Q: Which surface does the binder cover? The target is a Retrotransposon Copia-like N-terminal domain-containing protein from Mesangiospermae, possibly just one domain of it.

Target sequence: MANTSVPKYQYPANLNVANFVSLKLSSTNYLLWETQVLSLIESQDLLGFVTGDTIPPYTKITDANNTNIIPNPDLAAWTRTDRLVKAWITATISEEALGVVVGLKTSHDVWSALQNAFSQGSQAREFELLLKLQEKKKDSTPLSTISRTSRLYVMG

Starting minibinder, 63 residues: MSEFGRKMGMAKALVLSRLVREYRRAVGREELTEEEQRAVFREAKREMREVRKQIEREAEAAQ

The predicted pose of the binder on its target:
Amino acid sequence: MANTSVPKYQYPANLNVANFVSLKLSSTNYLLWETQVLSLIESQDLLGFVTGDTIPPYTKITDANNTNIIPNPDLAAWTRTDRLVKAWITATISEEALGVVVGLKTSHDVWSALQNAFSQGSQAREFELLLKLQEKKKDSTPLSTISRTSRLYVMG
Amino acid sequence: MSEFGRKMGMAKALVLSRLVREYRRAVGREELTEEEQRAVFREAKREMREVRKQIEREAEAAQ
């Protein structure tokens, strides 16, 4: 195959977020929402934008031979990808959460604000602990039983 | 490595999305209760154990 240049940052513009993230963030579903969103972002090797580990390049760089100051093209590429990741996150949040993220510029800042606002619910912490305890016990209720019970409850 | 992480992330995203769809179809509504979300998460963890083994086998075979 012909060798072609590789962009410095991934830009998976054609990915359909709805195929991977089926929940809107709410006060009752943070853990499941978080897992869906992070799984998508991990699948595209873009977690560093969310964690802050993929640090934006300097705004300007110097020409080594002339000391001219020029715009850094890597910053434009970084910003494009960061905007895509931010758009994925914001497409998965409810109207309540939009107020939390108004005016924030980067996907890292948006993620941090949502995490701070929604991850500290006592129900979310209890849910995570219960799942860990259930993993140590082998008496889990199977999916078919839970689905049947839920159908009867909904119908009744 | 990076390739393993990408495959695991893609697989987890698809498994969770499918399970949410299956639960929604079973209960006849879009919003799942906390109990139903716990069931989705437990089943996803179970499925991902087998998926991890498959991804590891494929990575080994590509050597």

A: It covers mainly the target's helices and loops from N19 to D45. The binder's first helix lies against target F20, S22, T35, Q36, S39 and S43, and its second reaches target N29, L32 and T35. All structures here are predicted, and each verdict on binding is computed from them, not measured.

Q: What does the binder swap V20T do? The valine in the first helix rests against target S22.

A: Predicted binding is stronger, making this the best design so far. T20 hydrogen-bonds to target Q36, while the binder shifts and its R6 leaves target S43 and D45. Threonine is about valine's size but has a hydroxyl, which probably suits this polar spot.

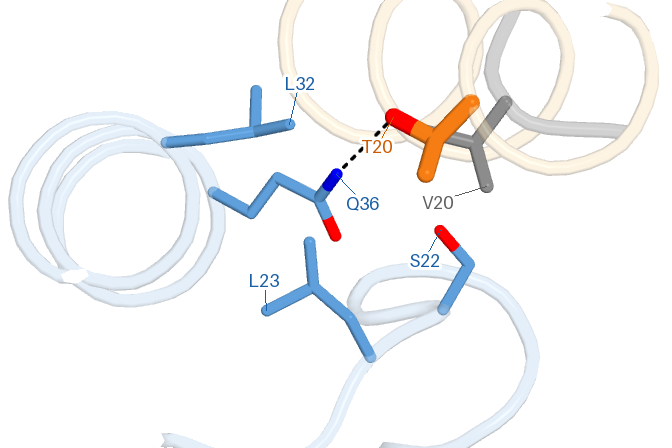
V20T near target S22 and Q36, with the old side chain gray, the new one orange and target residues blue. Here and below, any dashes link polar atoms that lie close in one sampled model; a bond that most other predictions lack is treated as absent in the text.

Q: And S17W? The serine touches target F20 and has a backbone hydrogen bond with target S22.

A: It is expected to reduce affinity sharply, so serine stays. No reliable pose emerges. Tryptophan is probably too bulky where the helix runs so close to the target.

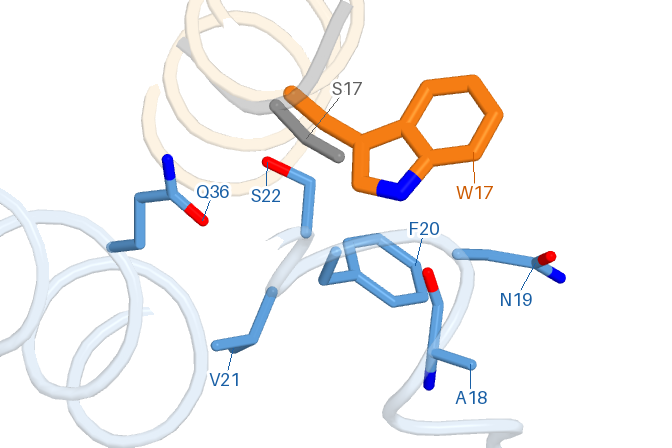
S17W overlaid on the earlier pose, near target N19, F20 and S22.

Q: What about L14I, where the leucine lies against target F20?

A: This is predicted to impair binding, and leucine is kept. The variant's placement is uncertain, so contacts cannot explain it. Isoleucine branches closer to the backbone and may fit the ring less well.

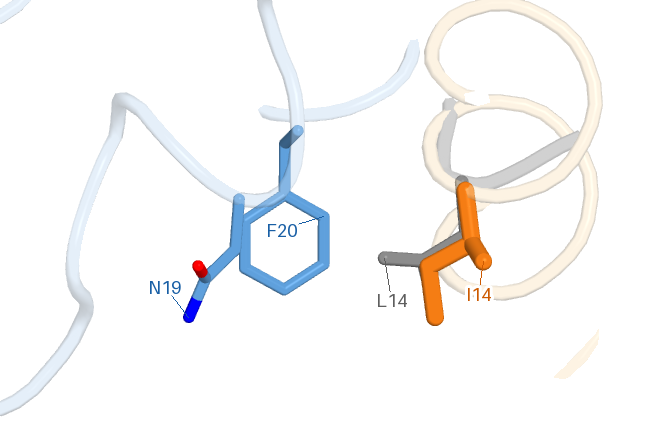
L14I superimposed on the earlier pose, beside target N19 and F20.

Q: How does R24Q/E34L fare? R24 hydrogen-bonds to the backbone of target S22, while E34, in the second helix, has no consistent partner.

A: The pair is predicted to stabilize the complex greatly, and both swaps carry forward. Q24 keeps the hydrogen bond, and L34 meets target F127. Binder A13, T20 and Q37 gain contacts with target L40, S22 and F127, respectively. Shedding arginine's charge or covering an aromatic ring could each help, but this variant cannot separate them.

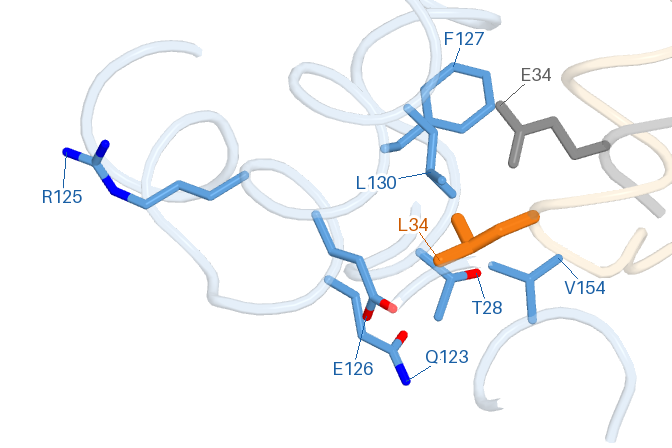
E34L with target Q123, F127 and L130.

Q: What happens with L14N/Q37R? L14 touches target F20. Q37 hydrogen-bonds to the backbone of target T28 and contacts target N29, L32 and F127.

A: Predicted binding is far weaker, and neither swap is kept. There is no dependable pose. Asparagine gives up a hydrophobic contact, and arginine puts a long, charged chain into a partly greasy site, so either could be responsible.

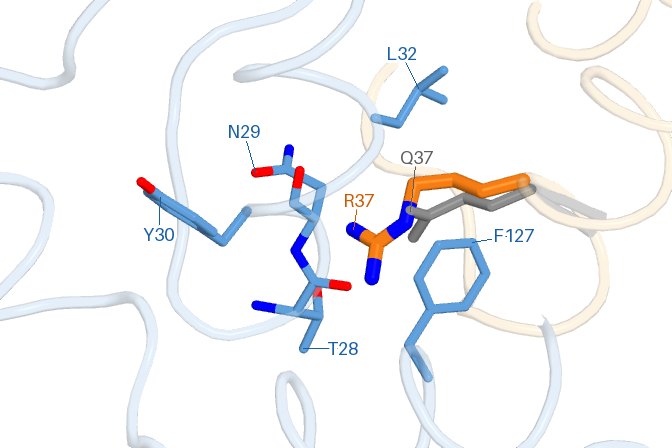
Q37R laid onto the earlier pose, among target T28, N29, L32 and F127.

Q: What about E35R, at a second-helix position with no regular target contact?

A: Predicted binding is essentially unchanged, so glutamate remains. R35 finds no lasting partner either, although binder Y23 now touches target T149. The charge reversal probably matters little because this position lies outside the interface.

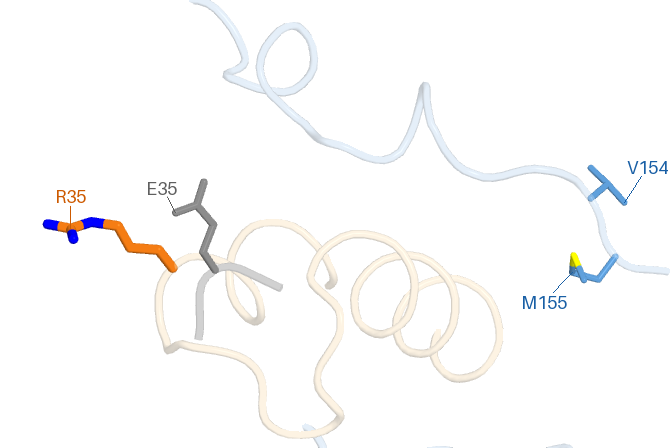
E35R with target V154 and M155.

Q: And G9H? This first-helix glycine only grazes target S39 and S43.

A: It is expected to enhance affinity and joins the best design so far. H9 sits against target S39, E42 and S43 and hydrogen-bonds to E42. Binder R6 and M10 gain contact with target S43, while binder M1 and A13 lose target D45 and L40. Histidine seems to fill an empty space with a polar group suited to its neighbours.

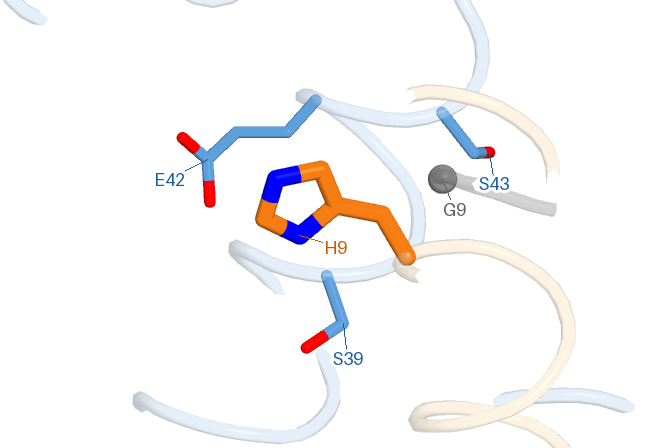
G9H beside target S39, E42 and S43.

Q: What does M10F/L16F do? M10 touches target F20 and S43. L16 lies on target T35 and Q36, with a backbone hydrogen bond to Q36.

A: Predicted affinity stays about level, and the pair is not adopted. Both rings preserve those contacts, and F16 adds target L32. Binder A13 regains target L40, but binder R6 loses target S43 and binder E31 loses a hydrogen bond to target T28. Larger hydrophobic groups appear to fit, at least together, with no net benefit.

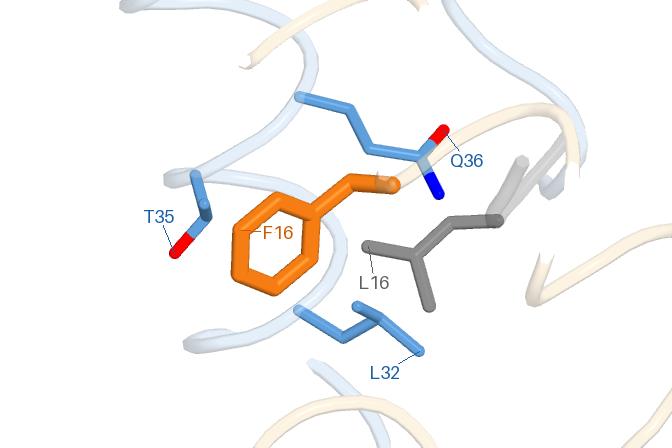
L16F alongside target L32, T35 and Q36.

Q: How about R38K/F41L in the second helix? R38 brushes target F127 and L130, while F41 nestles among target L31, L32, T35, F127 and L131.

A: The pair is predicted to destabilize the complex severely and is dropped. K38 rests on target F127 and L130, but L41 loses target L31 and T35. Binder H9 also loses target S39, and binder L16 its hydrogen bond to target Q36. Leucine may underfill the hydrophobic pocket, though the two swaps cannot be judged separately here.

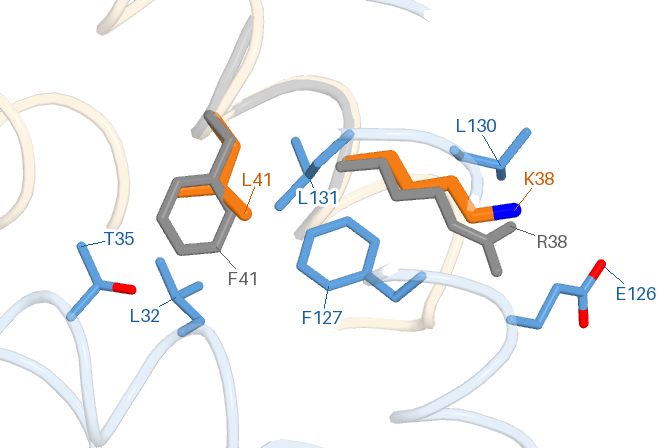
R38K/F41L near target L32, T35, F127 and L130, with the old binder laid onto the new pose.

Q: And R21M? This first-helix arginine hydrogen-bonds to the backbone of target A18 and touches target S22.

A: Predicted binding hardly changes, so arginine stays. M21 still touches target S22, but the bond to A18 goes, as do those from binder L16 and E31 to target Q36 and T28. The contacts don't explain why this costs so little.

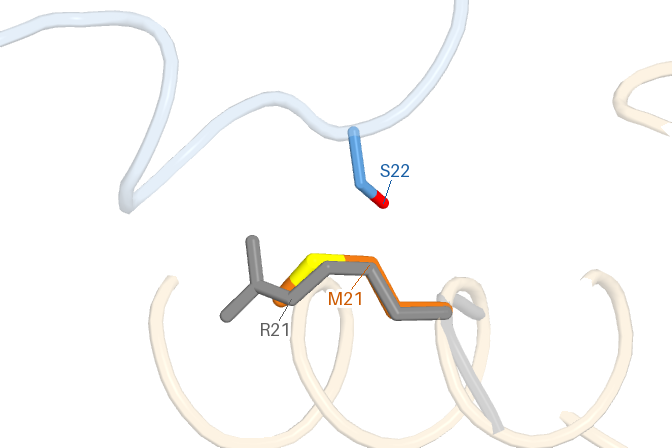
R21M beside target S22, with the old binder overlaid on the new pose.

Q: What does R38F do, given the arginine's light contact with target F127 and L130?

A: It leaves predicted affinity much the same and is not kept. F38 lies on target L129 and L130, while binder E31 and Q37 lose their contacts with target T28 and F127. The new packing may simply offset those losses.

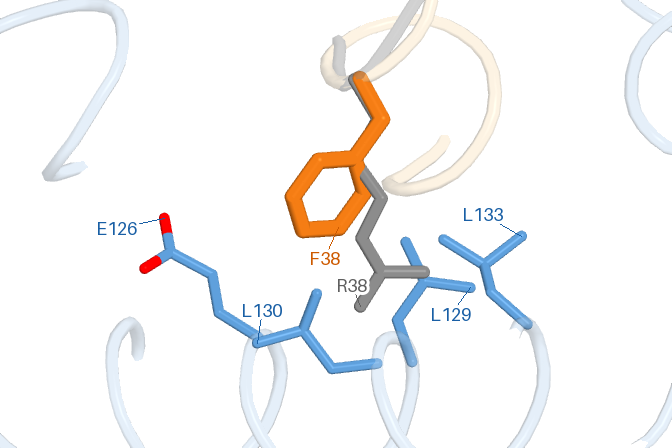
R38F near target L129 and L130, with the old binder placed on the new pose.

Q: What about F41W, replacing the ring that meets target L31, L32, T35, F127 and L131?

A: Predicted binding is weaker, so phenylalanine remains. Of those partners, W41 retains only L32 and T35. Binder V40 gains target L32, but binder L16 loses its hydrogen bond to target Q36. The larger ring probably cannot settle into the same pocket.

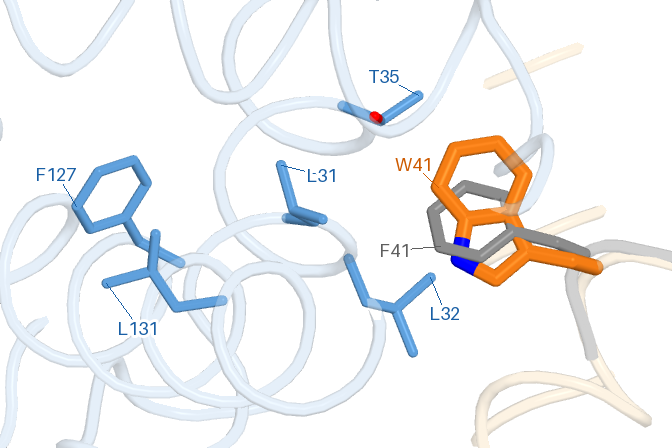
F41W with target L31, L32, T35, F127 and L131.

Q: And R38W, at the arginine that skims target F127 and L130?

A: The complex is predicted to be about as stable as before, and arginine stays. W38 touches target L129, and binder L16's hydrogen bond to target Q36 disappears. Since both aromatic swaps are tolerated, this looks like a roomy edge position.

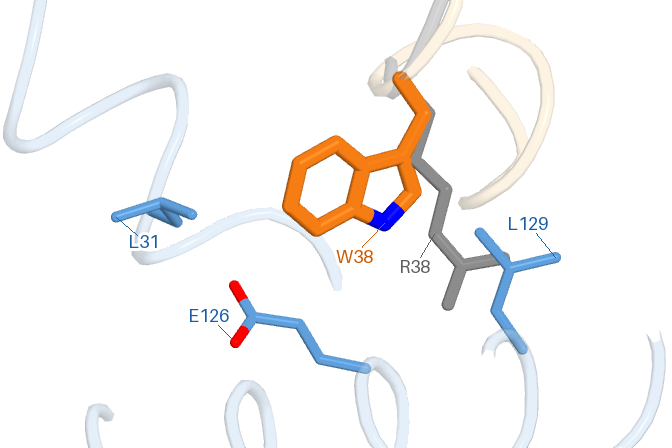
R38W near target E126 and L129, with the old binder superimposed on the new pose.

Q: What happens with L34E, which restores the original glutamate where leucine rests on target F127?

A: Predicted binding is about the same, and leucine is retained. E34 only brushes target Q123, so leucine's contact seems dispensable. That points to R24Q as the main source of the earlier pair's gain, although H9 has been added since.

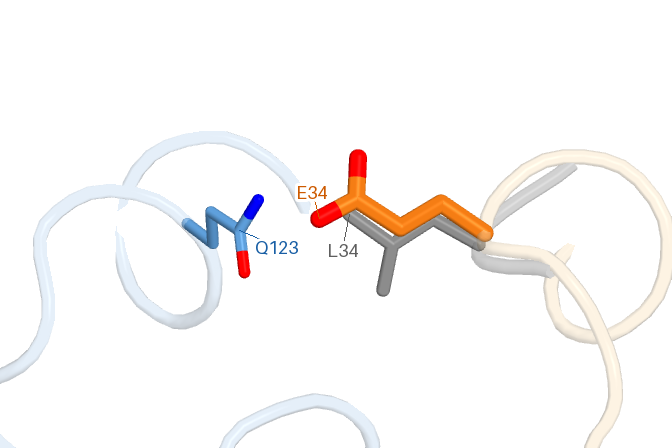
L34E beside target Q123, with the old binder laid onto the new pose.

Q: How does A13N fare? The alanine in the first helix touches target F20 and S39.

A: It is predicted to impair binding greatly, so alanine stays. The variant has no trustworthy pose. A methyl group probably fits this tight space, whereas asparagine adds bulk and a polar amide that is costly to bury.

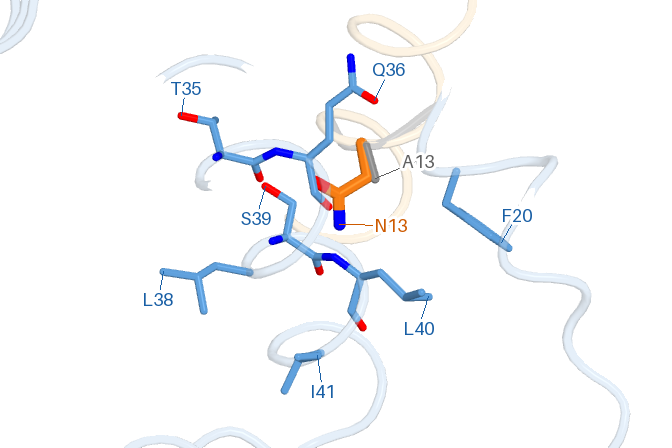
A13N overlaid on the earlier pose, near target F20, S39 and L40.

Q: And L16K, at the leucine lying on target T35 and Q36?

A: This is expected to reduce affinity steeply and is not adopted. The binder cannot be placed with confidence. Phenylalanine was tolerated here alongside M10F, so lysine's charge is a likelier problem than its size.

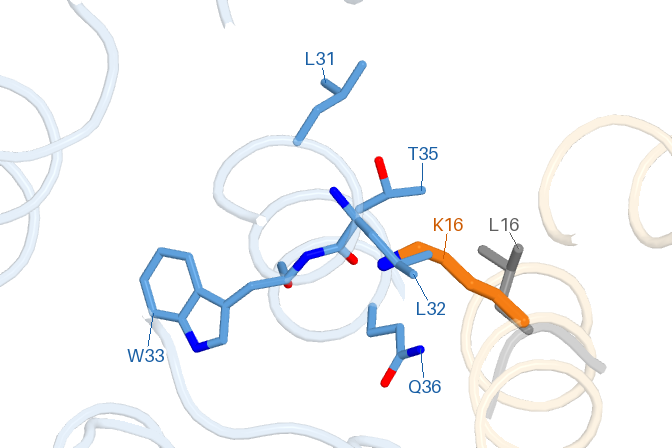
L16K placed on the earlier pose, near target L32, T35 and Q36.

Q: What does F41V do to the phenylalanine's site among target L31, L32, T35, F127 and L131?

A: It is predicted to destabilize the complex greatly, and phenylalanine is kept. V41 only just reaches target L32, and the pose shifts. Binder L16 loses its hydrogen bond to target Q36, and binder Q37 leaves target F127. With smaller and larger replacements both faring worse, the pocket seems matched to phenylalanine.

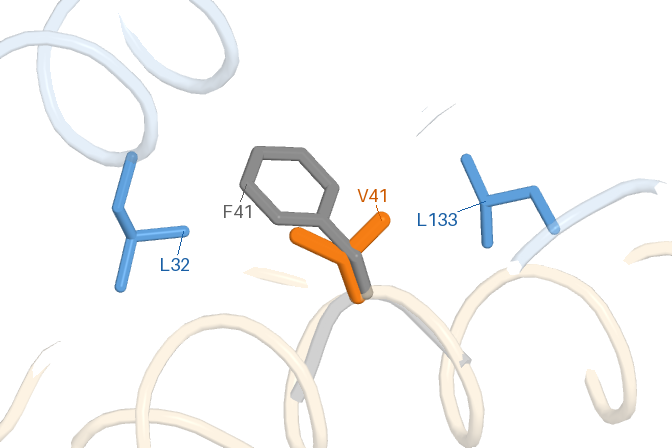
F41V near target L32 and L133, with the old binder overlaid on the new pose.

Q: Which design is best overall?

A: It carries G9H/V20T/R24Q/E34L. Its predicted binding is far stronger than the starting design's, and its interface is modelled with confidence.

Final sequence: MSEFGRKMHMAKALVLSRLTREYQRAVGREELTLEEQRAVFREAKREMREVRKQIEREAEAAQ

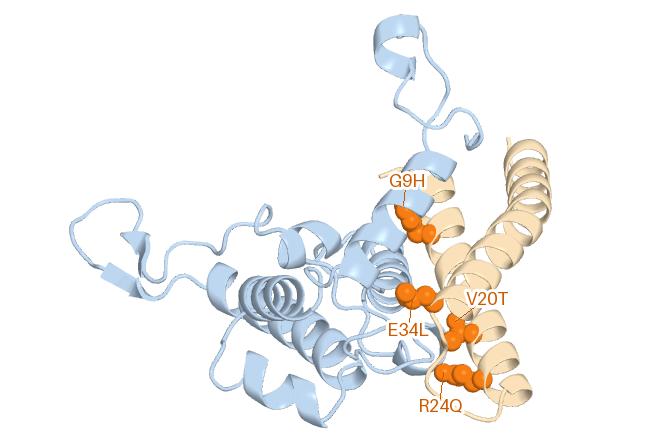
The whole final complex, with the target pale blue, the binder pale orange and side chains that differ from the start as orange spheres.

Q: What does this target want from a binder?

A: The predictions favor small residues at binder positions 13 and 17 and leucine at 14, all against target F20. They favor a hydrophobic side chain at 16, over target T35 and Q36, and phenylalanine at 41, in the pocket formed by target L31, L32, T35, F127 and L131.

Around that core they favor polar partners: binder H9 for target E42, binder T20 for target Q36, and probably binder Q24 for the backbone of target S22. Binder Q37 is worth keeping, though it was never changed alone. Binder positions 21, 34, 35 and 38 appear more forgiving. The changes to avoid are added bulk at 13 or 17, isoleucine at 14, positive charge at 16, and a smaller or larger side chain at 41.